# Design review: a minibinder for dTDP-4-dehydrorhamnose 3,5-epimerase

The target is dTDP-4-dehydrorhamnose 3,5-epimerase, an enzyme of rhamnose biosynthesis, from a Marinimicrobia bacterium.

Target sequence, possibly one domain of the protein: MRRDEDGYNGFGEAYFSTVDQGEIKAWKKHRTMYCNLVVIEGEVKFNLFDDRQTSQTQSQNMSLLLSRNNYARLTIPPHIWFGFKGLGQNNVILNMASLIYDPEEVINLHLNNSIIPNIDW

The site is a largely hydrophobic surface of strands, bordered by loops and charged side chains. The binding effects and structures described here are all predictions, with no measurements behind them.

Starting minibinder, 89 residues: GLKVRIRLRPDPESNGGERLTIRLRAEDEEMEEDGEVSDFKQAIKAMRSMARKLRDKLSDKEFELVERMIDALEEAFEWMFDEAVELDD

Predicted starting complex, target first:
């Protein structure tokens, strides 16, 4: 069942990861998994891109800076490309994933690719 | 990397993911507890207890980060079980 019908996307696992200052981890897209992300240390820039053909936000990008001082939960639904860049000296992200790890769930694109326009990082 | 790593994942023997394993690792020490997803408050309590056992191996700043990690998990679980709202569209 699609989780959005009752507003809850499930719990698969939770973990913490780091991203070094200046490091970019992009681009990933999930087939069915929701990611709920919180930045608990440092500052991280997120870029999202919607390439879904039937979406109201098709071909749009979104940038968001999260930190302890700009604190929020970022929910990335399935089918949305995303990446992030570490800006602080020590950057820590909580990931609350709706599914356990499955290598078939993630789709990757190279940072420079023909689908996602060049985005300032 | 992180000096203290915290991970929660389903018990592979659990049907439907009701049970989880809490793993907390610092350098050459690992601590593990089992819990239930529906009783996340006990999981949080276990994590705080495990973190305190590592207190002497951590600087004040490192311990503060571990406490923030546990606080963030508690907030995330409270959101997950207390909100019954559409998350998108």
């Amino acid at each position: 069942m699609r989780r959005d019908e009752d507003g809850y996307n499930g719990f698969g696992e939770a973990y913490f990861s780091t991203v070094d200052q200046g490091e970019i981890k992009a681009w990933k897209k999930h087939r069915t998994m929701y990611c709920n992300l919180v930045v608990i240390e440092g500052e991280v820039k997120f870029n999202l891109f919607d390439d879904r053909q039937t979406s109201q936000t098709q071909s749009q990008n979104m940038s968001l800076l999260l930190s302890r001082n700009n604190y929020a939960r970022l929910t990335i639904p399935p089918h949305i490309w995303f990446g992030f860049k570490g800006l602080g000296q020590n950057n820590v992200i909580l990931n609350m994933a709706s599914l356990i790890y499955d290598p078939e769930e993630v789709i990757n694109l190279h940072l420079n690719n023909s689908i996602i326009p060049n985005i300032d990082w | 990397g992180l000096k203290v790593r915290i991970r929660l994942r389903p018990d592979p023997e659990s049907n439907g993911g009701e049970r989880l394993t809490i793993r907390l690792r610092a350098e050459d020490e690992e601590m593990e507890e089992d819990g239930e997803v529906s009783d996340f408050k006990q999981a949080i309590k276990a994590m705080r207890s495990m973190a305190r056992k590592l207190r002497d191996k951590l600087s004040d700043k490192e311990f503060e980060l571990v406490e923030r990690m546990i606080d963030a998990l508690e907030e995330a679980f409270e959101w997950m079980f207390d909100e019954a709202v559409e998350l998108d569209d």

The binder's first strand pairs with the target through a backbone hydrogen bond from L8 to target A14, while the loop residue L2 rests on target F16, T18 and V92. Its second helix lays M69, L73, A76 and F77 across target F11, F16, I40, L94 and M96. Each design is made from, and compared with, the best one so far, called the template.

## 1. F77I

F77I, in the binder's second helix, ranks lower than the starting design. Phenylalanine lies against target F11 and M96, whereas isoleucine only grazes M96, and the binder shifts. The shorter, branched side chain probably cannot span this patch.

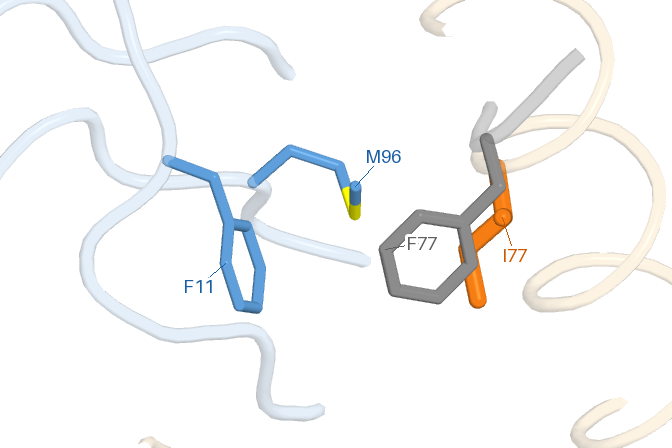
F77I beside target F11 and M96, with the old side chain gray, the new one orange and target residues blue. These views use one predicted model apiece and draw its polar contacts as dashes; the text counts only contacts that most of the models share.

## 2. M69L

With M69L, on the same helix, the design is predicted to bind far worse. Methionine contacts target F16 and I40, but the leucine design cannot be placed reliably. Hydrophobicity alone seems insufficient, and methionine's flexible, unbranched shape may matter.

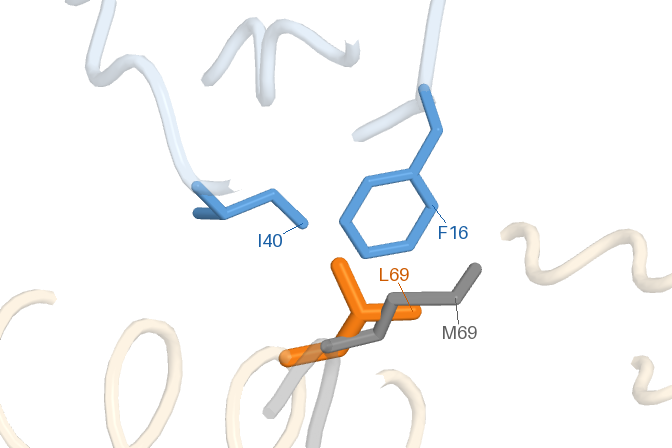
M69L with target F16 and I40.

## 3. L65R/R68L

The second-helix pair L65R/R68L ranks far lower. Binder position 65 goes from touching target E41 to forming a salt bridge with it, while position 68 gives up its own bridge to E41 and its contact with target R68. The binder shifts, so the relocated charge may be a poor substitute, although neither change is tested alone.

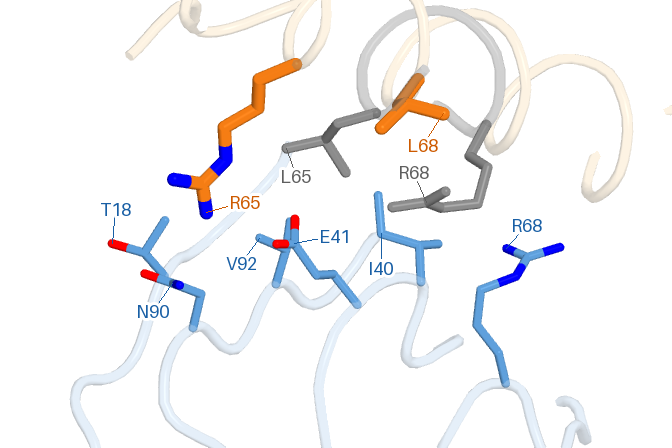
L65R/R68L near target I40, E41 and R68.

## 4. L20R

L20R, in the binder's second strand, is much less likely to bind, by the model. Leucine only brushes target F11, and arginine finds no lasting partner. The binder moves, forming salt bridges elsewhere but pulling L2 off target F16, T18 and V92. Leucine may support the binder's own fold.

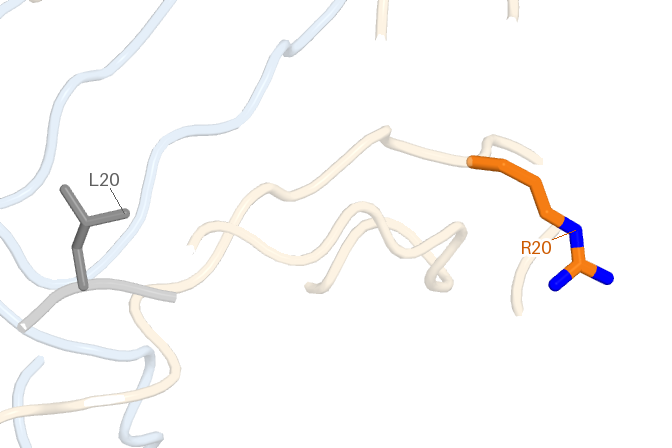
L20R, with the old binder laid onto the new pose.

## 5. R68E/A76F

Combining R68E/A76F in the second helix ranks far worse. Glutamate puts a negative charge beside target E41, where there was a salt bridge. Phenylalanine keeps alanine's contact with target M96 and also reaches N36 and R73 as the binder shifts. Repulsion is a plausible cause, but the added bulk could contribute.

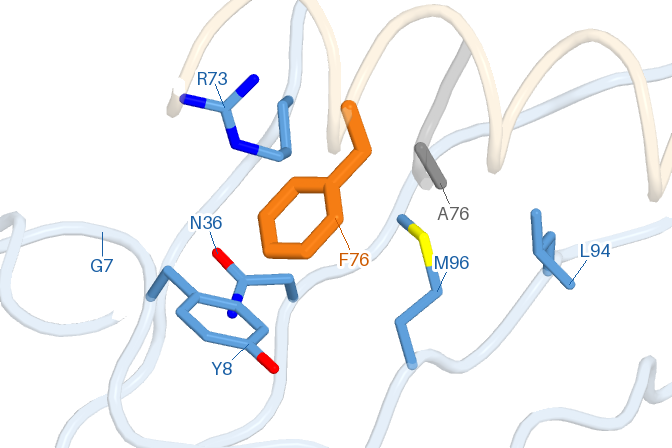
A76F among target Y8, N36, R73, L94 and M96.

## 6. L20A

The second-strand change L20A ranks far lower. The faint contact with target F11 disappears, and binder L2 again leaves its patch. Since both a small residue and a charged one do badly, position 20 probably needs hydrophobic bulk to hold the binder in shape.

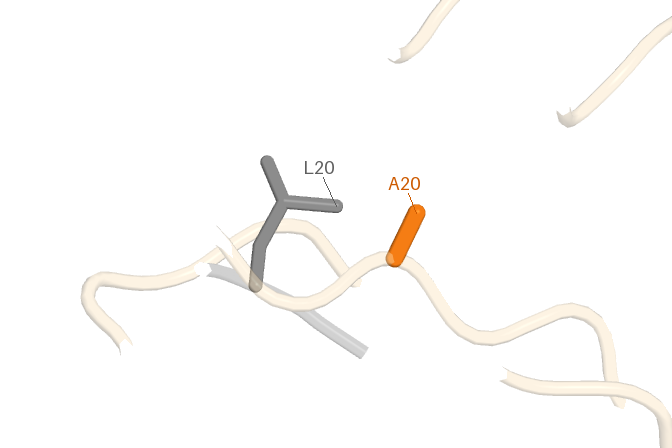
L20A, with the old binder superimposed on the new pose.

## 7. L8F/D88T

L8F/D88T is predicted to bind worse. In the first strand, F8 keeps the backbone bond to target A14 and adds contact with F11. In the binder's tail, T88 loses aspartate's marginal contact with target D4. Binder L2 is displaced too, which may outweigh the gain, though either change could be responsible.

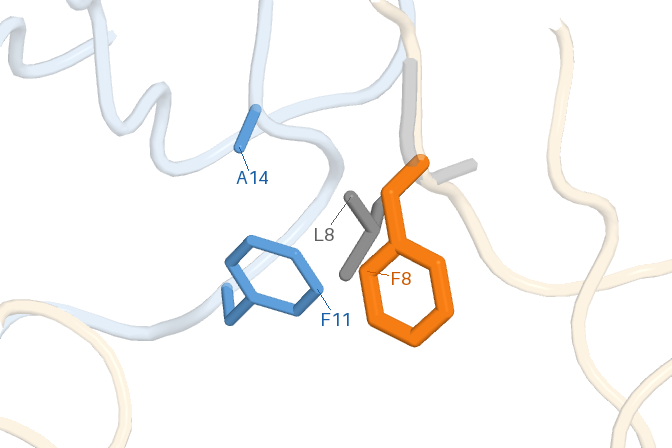
L8F with target F11 and A14.

## 8. F77Y

F77Y ranks far worse than the template. Tyrosine adds only a hydroxyl to this helix residue, yet it holds neither target F11 nor M96, and binder L2 loses its footing as well. A polar group is probably costly to bury in this hydrophobic spot.

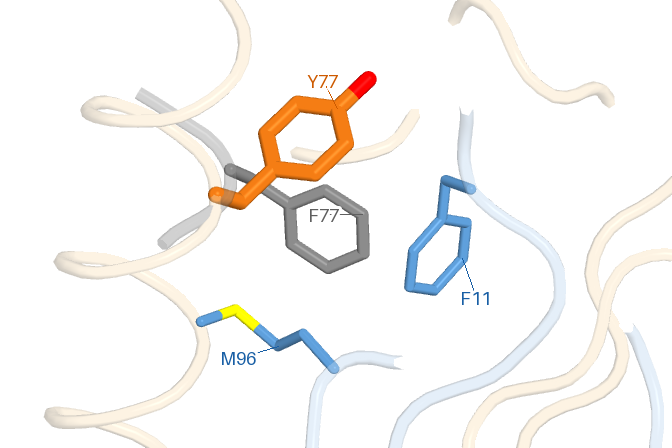
F77Y next to target F11 and M96.

## 9. A72S/M80F

A72S/M80F ranks about level with the template. In the second helix, serine settles against target I40, which alanine only skims. In the following loop, F80 retains methionine's contact with target Y8 and trades F11 for G10 and M96. Losses elsewhere, including binder W79 on target N36, may offset the gains, and the pair is not kept.

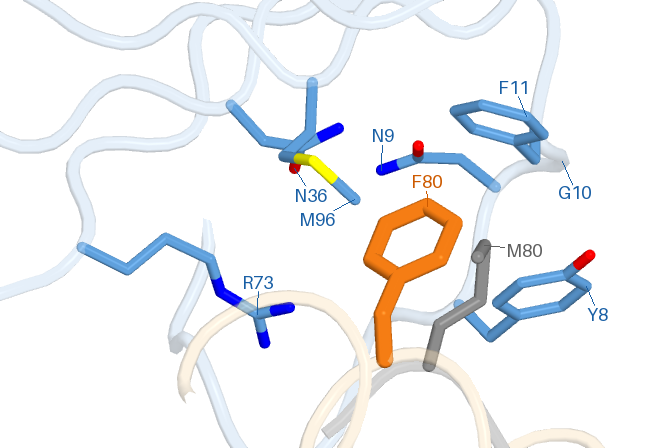
M80F among target Y8, G10, F11 and M96.

## 10. E75N

The ranking is essentially unchanged by E75N in the second helix. The hydrogen bond to target Y71 goes, as does the salt bridge from binder E83 to target R73, while binder F81 gains contact with target Y8. Neither polar interaction appears essential. The starting design remains the template.

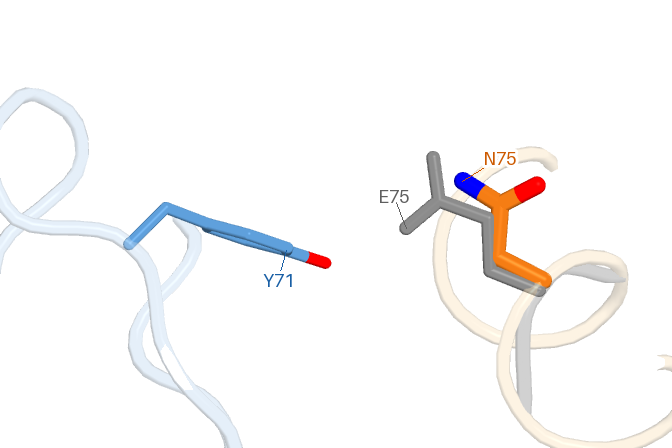
E75N beside target Y71.

## 11. M69Y

By the model, M69Y makes binding much less likely. Tyrosine still meets target F16 but exchanges I40 for V92, and the binder adopts a different pose. A rigid ring apparently does not fit where methionine does.

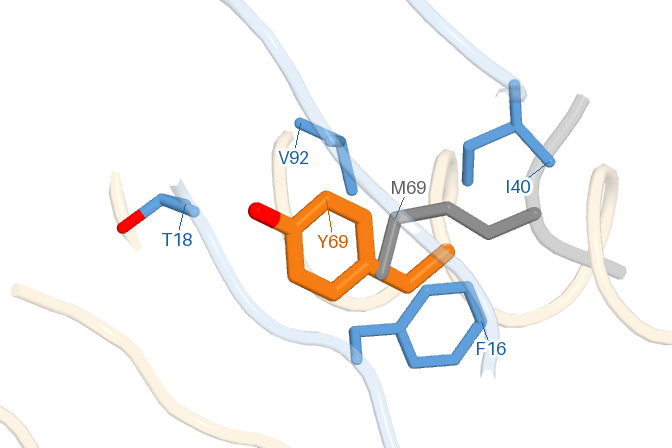
M69Y with target F16, T18, I40 and V92.

## 12. M69W

M69W ranks far lower. Tryptophan preserves the contacts with target F16 and I40 and extends to V92, but binder L2 loses target F16, T18 and V92. The large ring may crowd L2 out, so that one side chain gains surface at another's expense.

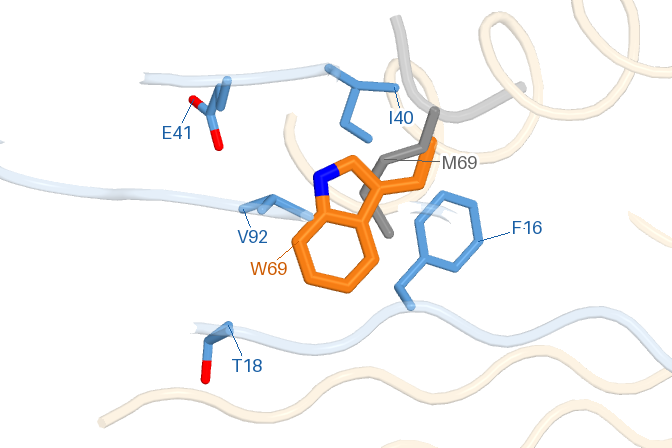
M69W amid target F16, T18, I40, E41 and V92.

## 13. L8V/M80N

L8V/M80N ranks higher and becomes the template. Valine keeps the first strand's backbone bond to target A14 and adds contact with F11, while the loop residue N80 gives up methionine's hold on target Y8 and F11. As the binder shifts, its W79 meets target Y8 and hydrogen-bonds to the backbone of D6, and its F81 reaches target V38. Binder E83 loses its salt bridge to target R73.

Valine suits a strand, and asparagine may let the neighboring aromatic residues settle better. The two changes arrive together, so neither can take the credit alone.

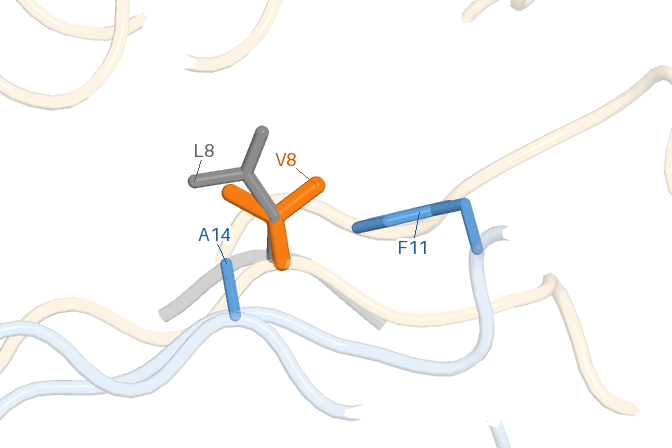
L8V with target F11 and A14.

## 14. R68W/F81H

Against the new template, R68W/F81H is predicted to bind far worse. No reliable pose emerges, so only the old contacts offer clues. Tryptophan cannot supply the helix's salt bridge to target E41, and histidine is more polar than the loop phenylalanine that covers target V38, R73 and M96. Either could be costly.

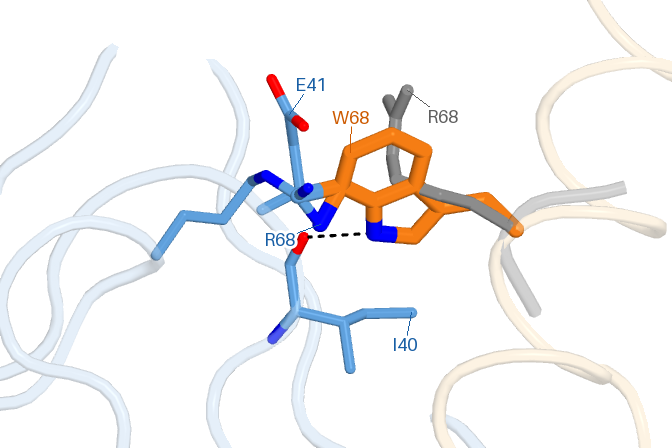
R68W near target I40, E41 and R68.

## 15. M69D

M69D ranks far worse, and the binder has no dependable placement. Aspartate is short and charged, so it is probably a poor match for target F16 and I40, the nonpolar residues that methionine covers from the second helix.

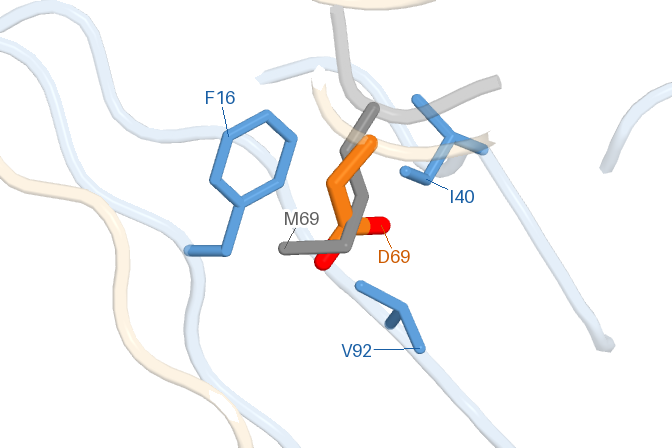
M69D with target F16, I40 and V92.

## 16. R68I/E83W

The R68I/E83W design ranks far lower. In the helix, isoleucine touches target I40 but forfeits the bridge to E41. In the fourth strand, tryptophan keeps glutamate's contact with target A72 and backbone bond to R73. Binder L2 also loses target F16 and V92. The contacts cast more suspicion on position 68, without isolating it.

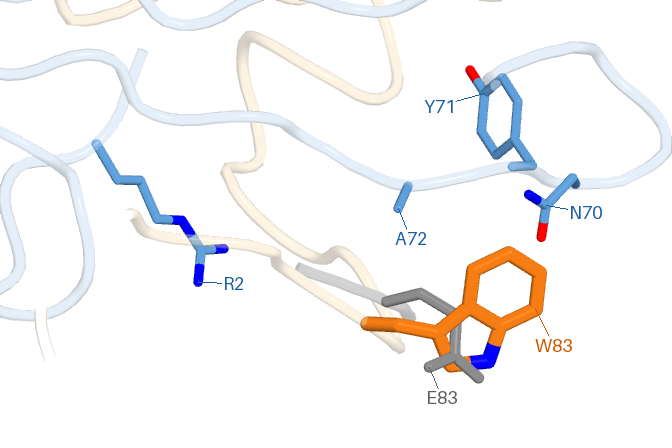
E83W near target R2, N70, Y71 and A72.

## 17. P10K

P10K, in the first strand, is predicted to bind better and is carried forward. Proline rests on target G12 and I100. Lysine stays against G12, pairs with it backbone to backbone and hydrogen-bonds to the backbone of target F11, while binder P12 takes over I100.

Proline has no backbone NH to donate, so replacing it probably lets the strand pairing extend. The gain comes despite the loss of the salt bridge between binder R7 and target E13.

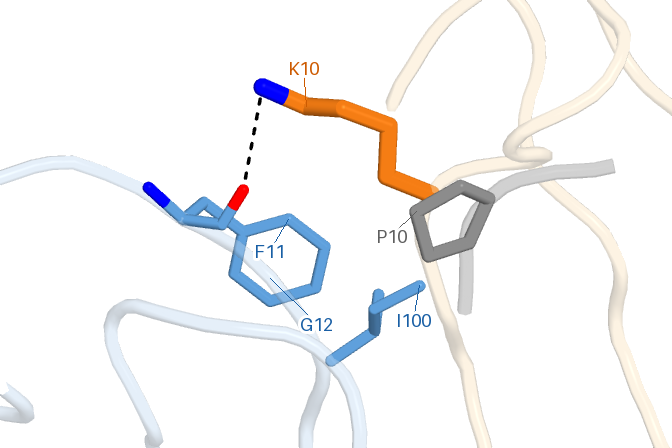
P10K with target F11, G12 and I100.

## 18. P12L

The loop change P12L ranks about the same and is not adopted. Leucine drops proline's contact with target I100 and binder F40 leaves target F11, while binder R7 regains its bridge to target E13. These effects may be small or may cancel.

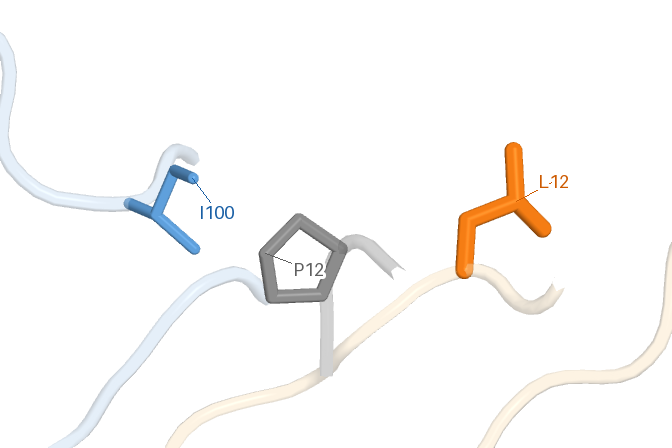
P12L beside target I100.

## What the target wants from a binder

The best design is design 17, which carries L8V/P10K/M80N. It ranks far higher than the start, and its interface is predicted with confidence.

Final sequence: GLKVRIRVRKDPESNGGERLTIRLRAEDEEMEEDGEVSDFKQAIKAMRSMARKLRDKLSDKEFELVERMIDALEEAFEWNFDEAVELDD

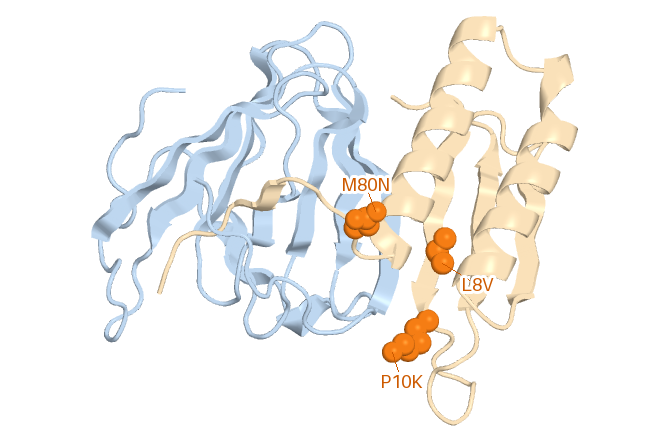
The final complex, with the target pale blue, the binder pale orange and side chains that differ from the start as orange spheres.

The predictions favor a first strand that pairs with target G12 and A14, with valine at binder position 8 and a residue with a backbone NH, here lysine, at 10. At the binder's other end, E83 and V85 pair with the backbone at target R73 and T75, and V85 and L87 cover hydrophobic surface around target M62, although these last two positions are untested.

On the second helix, the predictions favor closely fitted nonpolar side chains: methionine at 69 against target F16 and I40, and phenylalanine at 77 against target F11. Binder L20 is worth keeping, as are the loop aromatics W79 and F81 near target R73. Arginine at binder position 68 appears to suit target E41, though it is only ever replaced alongside another change. Binder positions 75 and 80 look more tolerant.

The modelled results argue against leucine, aspartate or large rings at binder position 69, isoleucine or tyrosine at 77, and small or charged residues at 20. They also disfavor shifts that pull binder L2 from target F16, T18 and V92, a loss that recurs among lower-ranked designs even when new contacts form elsewhere.